The target is an acyl carrier protein from bacteria.
Target sequence: MTVLNETTIRSALRAFIMESFLFGNTEQAFDDSDSFMENGIVDSTGILELISFIEEQYNIQIDDEELIPENLDSINNLVSFIARKTAKMG
Starting nanobody, numbered sequentially along the chain as shown: QVQLVESGGGLVQPGGSLRLSCAASGITISKYAMGWYRQAPGKQRELVARSPRKIGPIYADSVKGRFTISRDNDKSTVYLQMNSLKPEDTAVYYCNIMRYNPTVFLIAESWGQGTQVTVSS

A model of the two together, with the target as the first chain:
């Protein structure tokens, strides 16, 4: 079984979003289903940092055609995407 | 064509206050996140404050409690109220608006020309 622990993935993603997109502003309510882009918490540098974090943390490569909101635009989307990418490596 | 024009910079003594304004044209600012960044000589541009669309303002640690970002959508203007200014706040301050692309995970950013803030005794 090579499936990563979803709870651990969510925890790491929440920590990254809090520090990188919310600047540690812990009083901001941001649910796992909330869109990064619609809420306007990410800039161009933040997109690159997110991609780099995910590629390094989970040892995957994100192709240009995978750079779509359905894969990347919320914590829920990221968890699903990471699960699909790591299962294929498997 | 999106244009952002900053104003309100100047020379002020430590402990003083300034209010920066960023007037936007060619865009409906209520639809987008806006922010203030700054760049001191020899340093990288850094986020100061962000006004997201649906959640409250976000501030860098170095300015929390001293700076306040706000908007007047009717005037298409975003503001930065800067209180208790310190010499380390000296920088060129830039206004920014972020537009997302709903079909690809990309953000188009527009920037103003900047306004100089100098804090010195």
């Amino acid at each position: 079984m090579t499936v990563l622990n979803e709870t651990t993935i969510r925890s790491a993603l929440r920590a990254f979003i809090m520090e990188s997109f919310l600047f540690g502003n812990t009083e901001q309510a941001f649910d796992d289903s909330d869109s990064f882009m619609e809420n306007g918490i990410v800039d161009s540098t933040g997109i690159l940092e997110l991609i780099s974090f995910i590629e390094e943390q989970y040892n995957i490569q994100i192709d240009d055609e995978e750079l779509i909101p359905e894969n990347l635009d919320s914590i829920n989307n990221l968890v699903s995407f990471i699960a699909r990418k790591t299962a294929k490596m498997g | 064509q999106v244009q952002l024009v900053e104003s309100g910079g100047g020379l002020v003594q430590p402990g003083g206050s300034l209010r920066l304004s960023c007037a936007a044209s060619g865009i409906t600012i209520s639809k987008y996140a806006m922010g203030w960044y700054r760049q001191a000589p020899g340093k990288q541009r850094e986020l100061v404050a962000r006004s997201p669309r649906k959640i409250g303002p976000i501030y860098a640690d170095s300015v929390k409690g001293r700076f306040t970002i706000s908007r007047d959508n009717d005037k298409s203007t975003v503001y930065l109220q800067m209180n208790s200014l310190k010499p380390e706040d000296t920088a060129v301050y830039y206004c920014n608006i972020m537009r997302y692309n709903p079909t690809v995970f990309l953000i188009a950013e527009s920037w103003g020309q900047g306004t100089q803030v100098t804090v010195s005794s």
The changes in binding reported here are a computational model's predictions, and the structures are modelled too; none of it was observed in an experiment.

Trial 1 makes two mutations in CDR3 of the binder: valine 104 to glutamine and glutamate 109 to aspartate. The pair ranks worse than the starting design, which remains the baseline. In the baseline, Val104 lies lightly against the target's Met37, Leu67 and Pro69, while the side chain of Glu109 hydrogen-bonds to both the side chain and the backbone of the target's Ser44. Gln104 has no lasting target contact, and Asp109 keeps only the bond to the Ser44 side chain. Losing nonpolar contact and a hydrogen bond probably both count, but the trial cannot separate them.

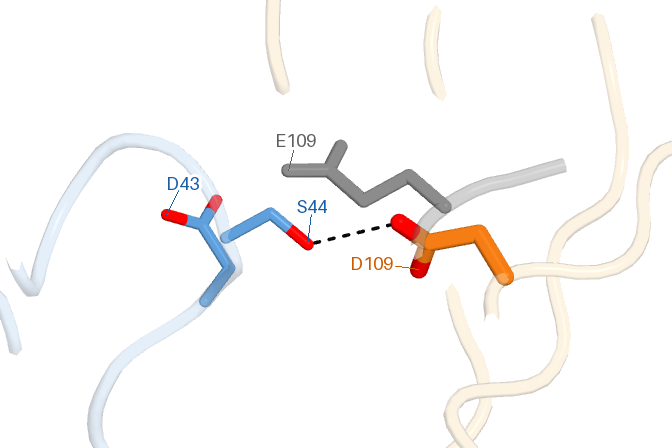
Glutamate 109 to aspartate, near the target's Asp43 and Ser44, with the old side chain in gray, the new one in orange and the target's residues in blue. The close-ups each come from a single predicted structure, whose polar contacts are dashed; the description keeps to bonds found in a majority of the models.

Trial 2 pairs proline 52 to isoleucine, in CDR2, with phenylalanine 105 to isoleucine, in CDR3. By the score this design is far inferior, and the baseline stands. Pro52 rests on the target's Ile41. Phe105 reaches much further, touching Met37, Ile47, Leu50, Ile68, Leu72 and Asp73 of the target, and its backbone bonds to that of Leu67. The model does not place the mutant reliably, so its new contacts cannot be read. Isoleucine lacks the flat aromatic ring of phenylalanine, which may matter in so broad a nonpolar contact, though the change at 52 could share the blame.

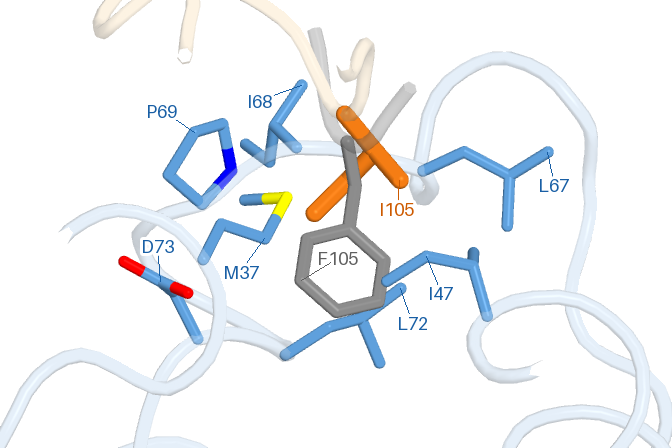
Phenylalanine 105 to isoleucine, among the target's Met37, Ile47, Leu67, Ile68, Pro69, Leu72 and Asp73.

Trial 3 has a single mutation, proline 52 to tyrosine. The modelled interaction gets far weaker, and the baseline is unchanged. The residue replaced is the one that sits on the target's Ile41, and again the mutant's placement is too uncertain to interpret. Tyrosine is much bulkier than proline and lacks its rigid ring, so it may not suit this spot. Here the loss belongs to position 52 alone.

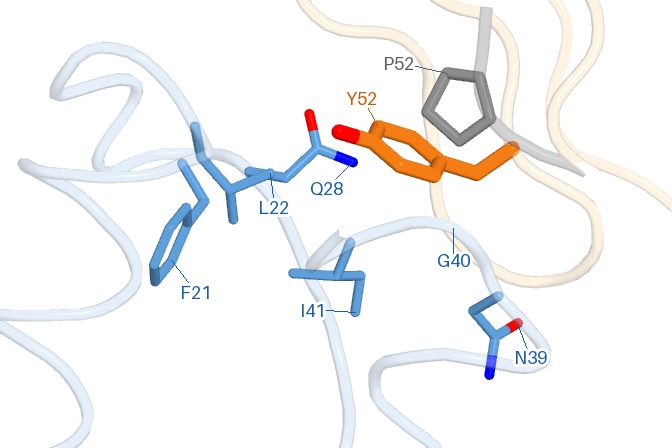
Proline 52 to tyrosine, with the target's Phe21, Leu22, Gln28, Asn39, Gly40 and Ile41.

Trial 4 joins glycine 56 to alanine, in CDR2, with phenylalanine 105 to tyrosine. This design ranks far worse, so it is set aside. Gly56 offers the target a backbone hydrogen bond, to Gln28, and Phe105 has the wide nonpolar contact already described. The model gives no dependable position for either new residue. Tyrosine keeps the aromatic ring but adds a polar hydroxyl, which may be unwelcome among nonpolar target residues; how much the added methyl group at 56 contributes is unknown.

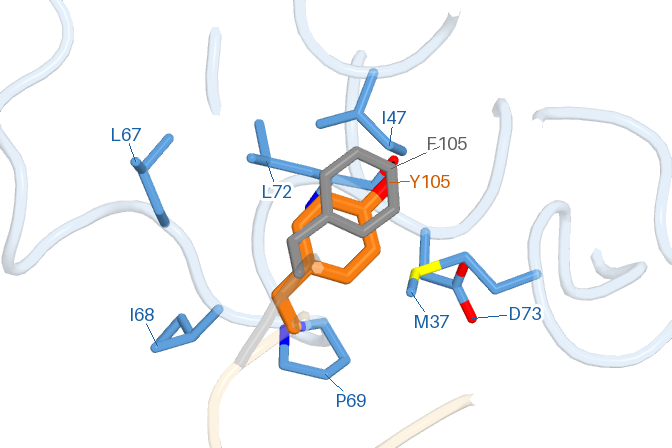
Phenylalanine 105 to tyrosine, with the target's Met37, Ile47, Leu67, Ile68, Pro69, Leu72 and Asp73.

Trial 5 brings back phenylalanine 105 to tyrosine, now beside tyrosine 59 to tryptophan in CDR2. The result is inferior to the baseline, though not by the wide margin of trial 4. Tyr59 bonds through its backbone to the target's Asn25, an interaction that does not depend directly on its side chain. The mutant pose is uncertain here too, so the contacts do not say how the loss divides. Tyrosine at 105 has now appeared in two weaker designs, each time with a partner.

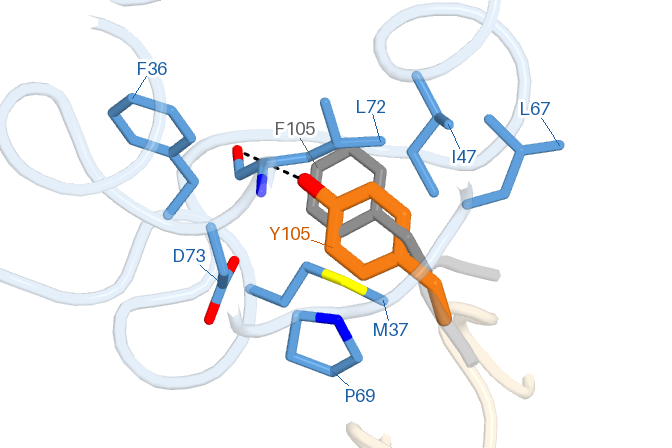
Phenylalanine 105 to tyrosine, with the target's Phe36, Met37, Ile47, Leu67, Pro69, Leu72 and Asp73.

Trial 6 changes phenylalanine 105 to tryptophan and nothing else. It ranks far worse, and the baseline still holds. Tryptophan is aromatic and largely nonpolar, like phenylalanine, but larger. A likely reading is that the space between the target's Met37, Leu50, Ile68 and Leu72 has little room for the extra bulk, although the mutant's own pose is not reliable enough to show this.

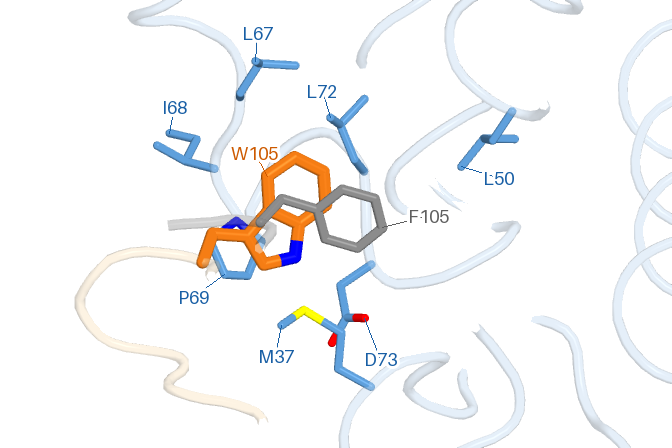
Phenylalanine 105 to tryptophan, laid onto the earlier design's pose, with the target's Met37, Leu50, Leu67, Ile68, Pro69, Leu72 and Asp73.

Trial 7 is threonine 103 to valine, in CDR3. The modelled interaction gets far stronger, and this design becomes the baseline. Both side chains make only light contact with the target's Ile68 and Pro69. Valine is close to threonine in size but has a methyl group in place of the hydroxyl, which should suit these nonpolar neighbors better. Elsewhere, Lys54 of the binder now lies against the target's Asn39, while Glu109 comes near Asp43, a negative charge like its own. These modest shifts do not fully explain so large a gain.

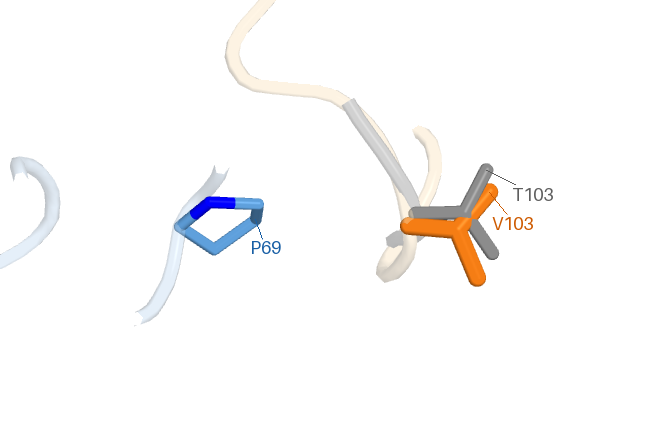
Threonine 103 to valine, beside the target's Pro69.

Trial 8 combines tyrosine 59 to glutamine with isoleucine 107 to asparagine, the second in CDR3. Against the new baseline it is far inferior, and it is not kept. Ile107 had touched the target's Met37, Val42, Asp43 and Ile47; Asn107 retains only the backbone hydrogen bond to Ser44. Gln59 loses the backbone bond to Asn25 and merely grazes Phe23 and Asn25. Binder residues Ala33, Tyr37 and Arg50 lose target contacts as well. Putting a polar side chain where a nonpolar one was is a plausible cause, but the two mutations are not separated.

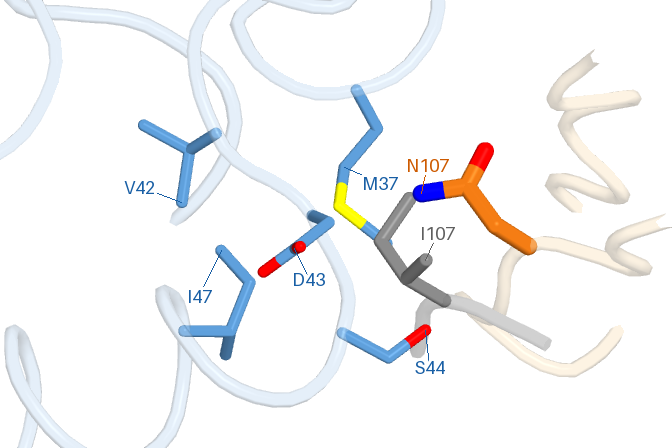
Isoleucine 107 to asparagine, with the target's Met37, Val42, Asp43, Ser44 and Ile47.

Trial 9 makes two changes in CDR2: arginine 50 to tyrosine and proline 57 to lysine. The double mutant ranks far worse, leaving the baseline in place. Arg50 forms a salt bridge with the target's Asp43, and its side chain also bonds to the backbone of Ile41. Pro57 contributes a backbone hydrogen bond to Gln28. The new pose is unreliable, but tyrosine has no positive charge with which to answer Asp43, a probable part of the loss. The share due to Lys57 is unresolved.

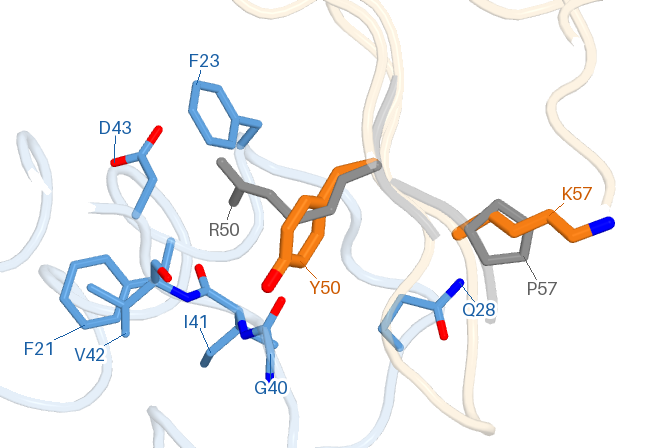
Arginine 50 to tyrosine and proline 57 to lysine, laid onto the earlier design's pose, with the target's Phe21, Phe23, Gln28, Gly40, Ile41, Val42 and Asp43.

Trial 10 swaps alanine 108 to serine in CDR3. Small as it is, the mutation makes the modelled interaction far weaker, and the baseline stays. Neither side chain has a lasting contact with the target. Away from the site, the binder's Ile55 loses its contact with Ile41 while Lys64 gains a hydrogen bond to the backbone of Phe23. Those contacts do not account for a drop of this size.

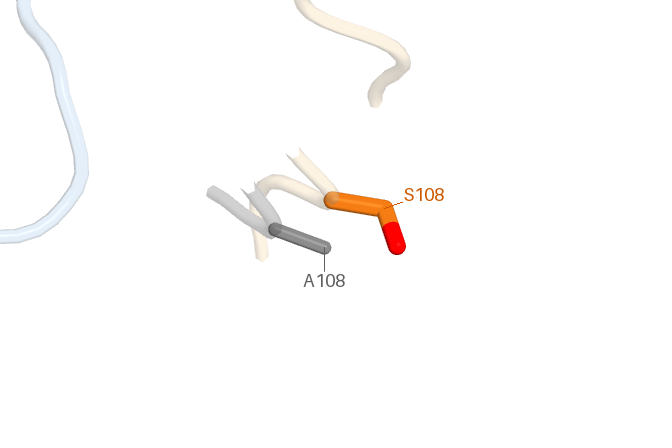
Alanine 108 to serine, with no target residue close enough to be drawn.

Trial 11 covers tyrosine 100 to phenylalanine and asparagine 101 to histidine, neighbors in CDR3. By the score the pair is far inferior, so the baseline is retained. Yet the listed contacts do not change: residue 100 still lies against the target's Met37 and Glu38, and residue 101 still brushes Met37. Phenylalanine lacks tyrosine's hydroxyl, but nothing in the modelled contacts shows that this is the reason.

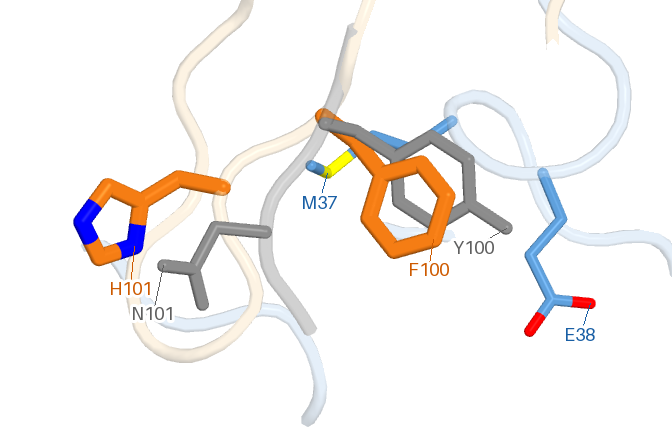
Tyrosine 100 to phenylalanine and asparagine 101 to histidine, with the target's Met37 and Glu38.

Trial 12 repeats tyrosine 100 to phenylalanine, this time with arginine 53 to tryptophan in CDR2. It, too, ranks far worse and is not carried forward. Arg53 forms a salt bridge with the target's Glu38 and a backbone-to-backbone hydrogen bond with Asn39. Tryptophan cannot supply the positive charge, which probably hurts, but the mutant's placement is doubtful and Phe100 may also play a part.

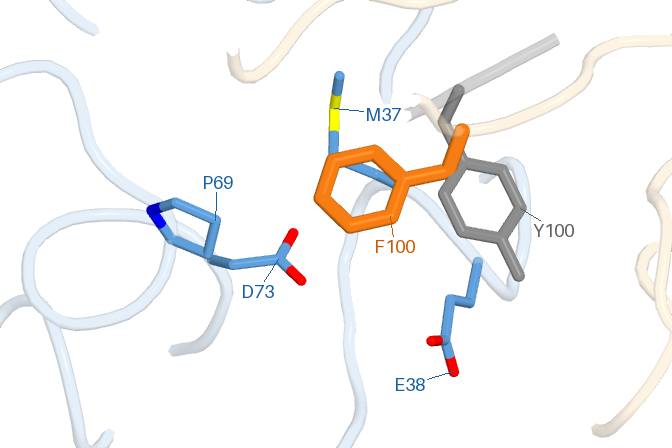
Tyrosine 100 to phenylalanine, with the target's Met37, Glu38, Pro69 and Asp73.

Trial 13 tests lysine 54 to arginine, in CDR2. The mutant ranks worse than the baseline, which does not change. Lys54 forms a salt bridge with the target's Glu38 and lies along Asn39, whereas Arg54 only skims both. The positive charge is conserved, so charge alone does not seem to be enough; the larger arginine head group may fit less well here.

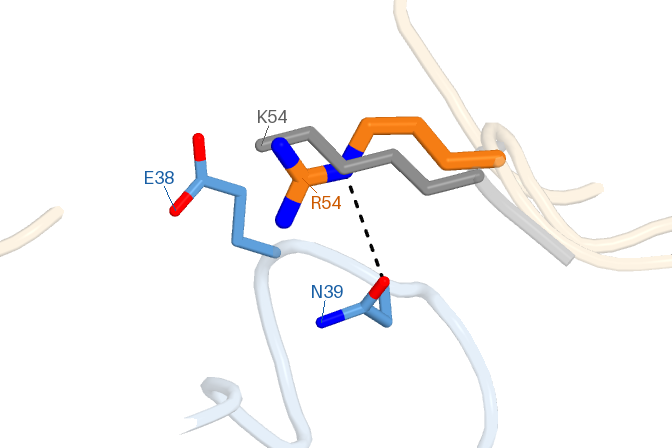
Lysine 54 to arginine, with the target's Glu38 and Asn39.

Trial 14 pairs two CDR3 mutations, methionine 98 to leucine and leucine 106 to asparagine. The design is superior by the score and becomes the baseline. Leu98 keeps the contact that Met98 had with the target's Asp43. Asn106 still grazes Met37 but no longer reaches Ile47, and Arg50 gives up its contact with the Ile41 side chain. Nothing in these contacts explains the improvement, and it cannot be assigned to either mutation.

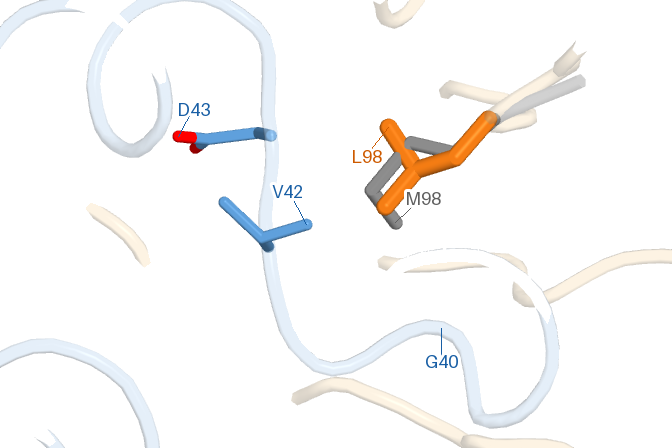
Methionine 98 to leucine, with the target's Gly40, Val42 and Asp43.

Trial 15 returns to glutamate 109 to aspartate, now on its own. The modelled interaction gets weaker, so the baseline remains. Asp109 keeps both hydrogen bonds to the target's Ser44 and the same unfavorable closeness to Asp43. Aspartate is shorter by one carbon and may sit less comfortably, but the listed contacts do not reveal the cost.

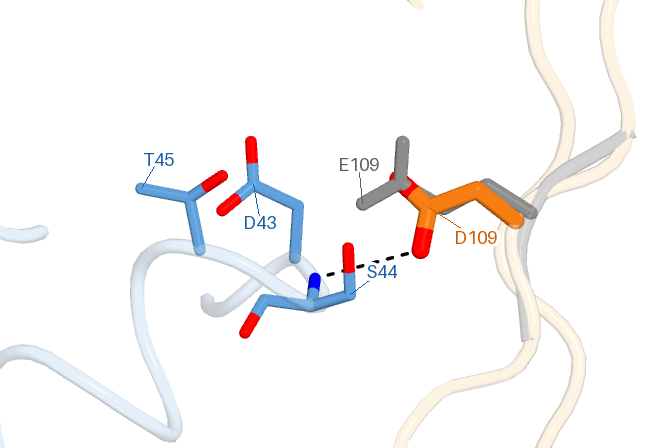
Glutamate 109 to aspartate, with the target's Asp43, Ser44 and Thr45.

Trial 16 sets tyrosine 100 to phenylalanine beside valine 103 to proline. This combination ranks far worse, and the baseline is kept. Phe100 holds its place on Met37 and Glu38 and adds Pro69, while Pro103 touches the target as lightly as Val103 did. The losses lie nearby: Phe105 leaves the target's Phe36, and Ile107 leaves Val42 and Asp43. Proline restricts the backbone, so it may have shifted the loop, though Phe100 cannot be ruled out.

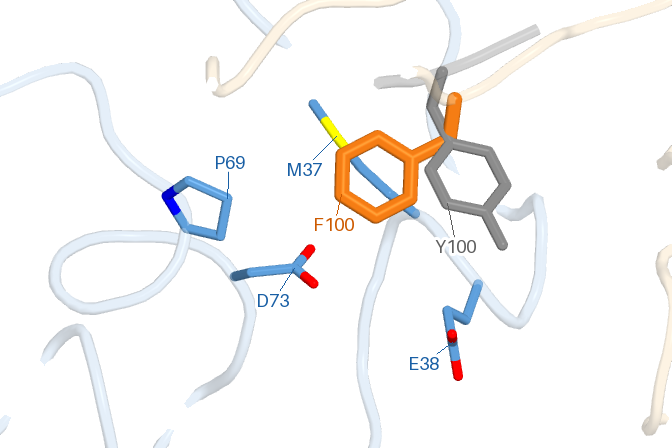
Tyrosine 100 to phenylalanine, with the target's Met37, Glu38, Pro69 and Asp73.

Trial 17 joins alanine 33 to threonine, in CDR1, with valine 104 to arginine. The double mutant is far inferior by the score, and the baseline stands. Thr33 still touches the target's Gly40, and Arg104 even gains a salt bridge and a backbone hydrogen bond with Asp64. Against that, Arg53 loses its backbone bond to Asn39, Ile55 its contact with Gln28, and Phe105 its contact with Phe36. The new charged contact evidently does not make up for the rest.

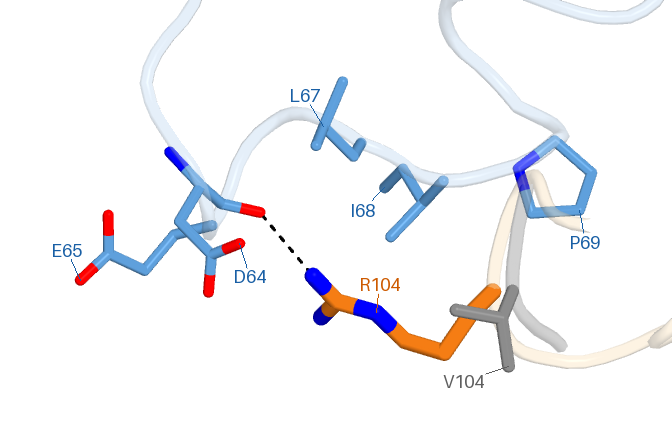
Valine 104 to arginine, with the target's Asp64, Glu65, Leu67, Ile68 and Pro69.

The best design overall is the one from trial 14, which carries valine 103, leucine 98 and asparagine 106 and ranks far better than the starting nanobody.
Final sequence: QVQLVESGGGLVQPGGSLRLSCAASGITISKYAMGWYRQAPGKQRELVARSPRKIGPIYADSVKGRFTISRDNDKSTVYLQMNSLKPEDTAVYYCNILRYNPVVFNIAESWGQGTQVTVSS

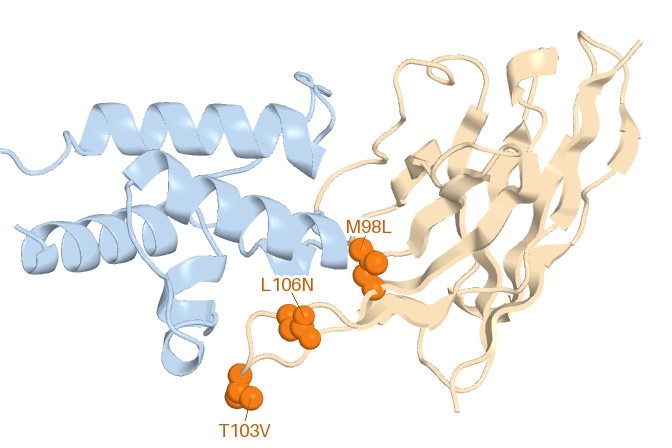
The whole final complex, with the target in pale blue, the binder in pale orange and the side chains that differ from the start as orange spheres.

For this target, the predictions favor a nonpolar CDR3 core flanked by well-placed charges. Position 105 calls for phenylalanine: tryptophan alone is far worse, and isoleucine and tyrosine appear only in weaker designs, always with partners. Ile107 fills the neighboring nonpolar surface, and the one polar replacement, tested in a pair, does badly. Valine is favored at 103, while proline there is suspect. At 104, both polar replacements occur in losing pairs, so valine is the safer choice.

Around that core, positive side chains face the target's acidic residues: Arg50 meets Asp43, Arg53 meets Glu38, and Lys54 bonds to Asp34 in the final model. Lysine is preferred to arginine at 54; the evidence at 50 and 53 comes from pairs. Glu109 should keep its full length beside Ser44. Pro52 is best left alone, as is Ala108, even without a contact to explain why. Tyr100 is also worth keeping, since phenylalanine fails there in three different pairs, though never tested by itself. In CDR2, Gly56, Pro57 and Tyr59 bond to the target through their backbones, and every design that alters them ranks lower, always alongside another mutation. What to avoid, then, is extra bulk or polarity at 105, lost positive charge in CDR2, and the assumption that a new salt bridge will pay for contacts lost elsewhere.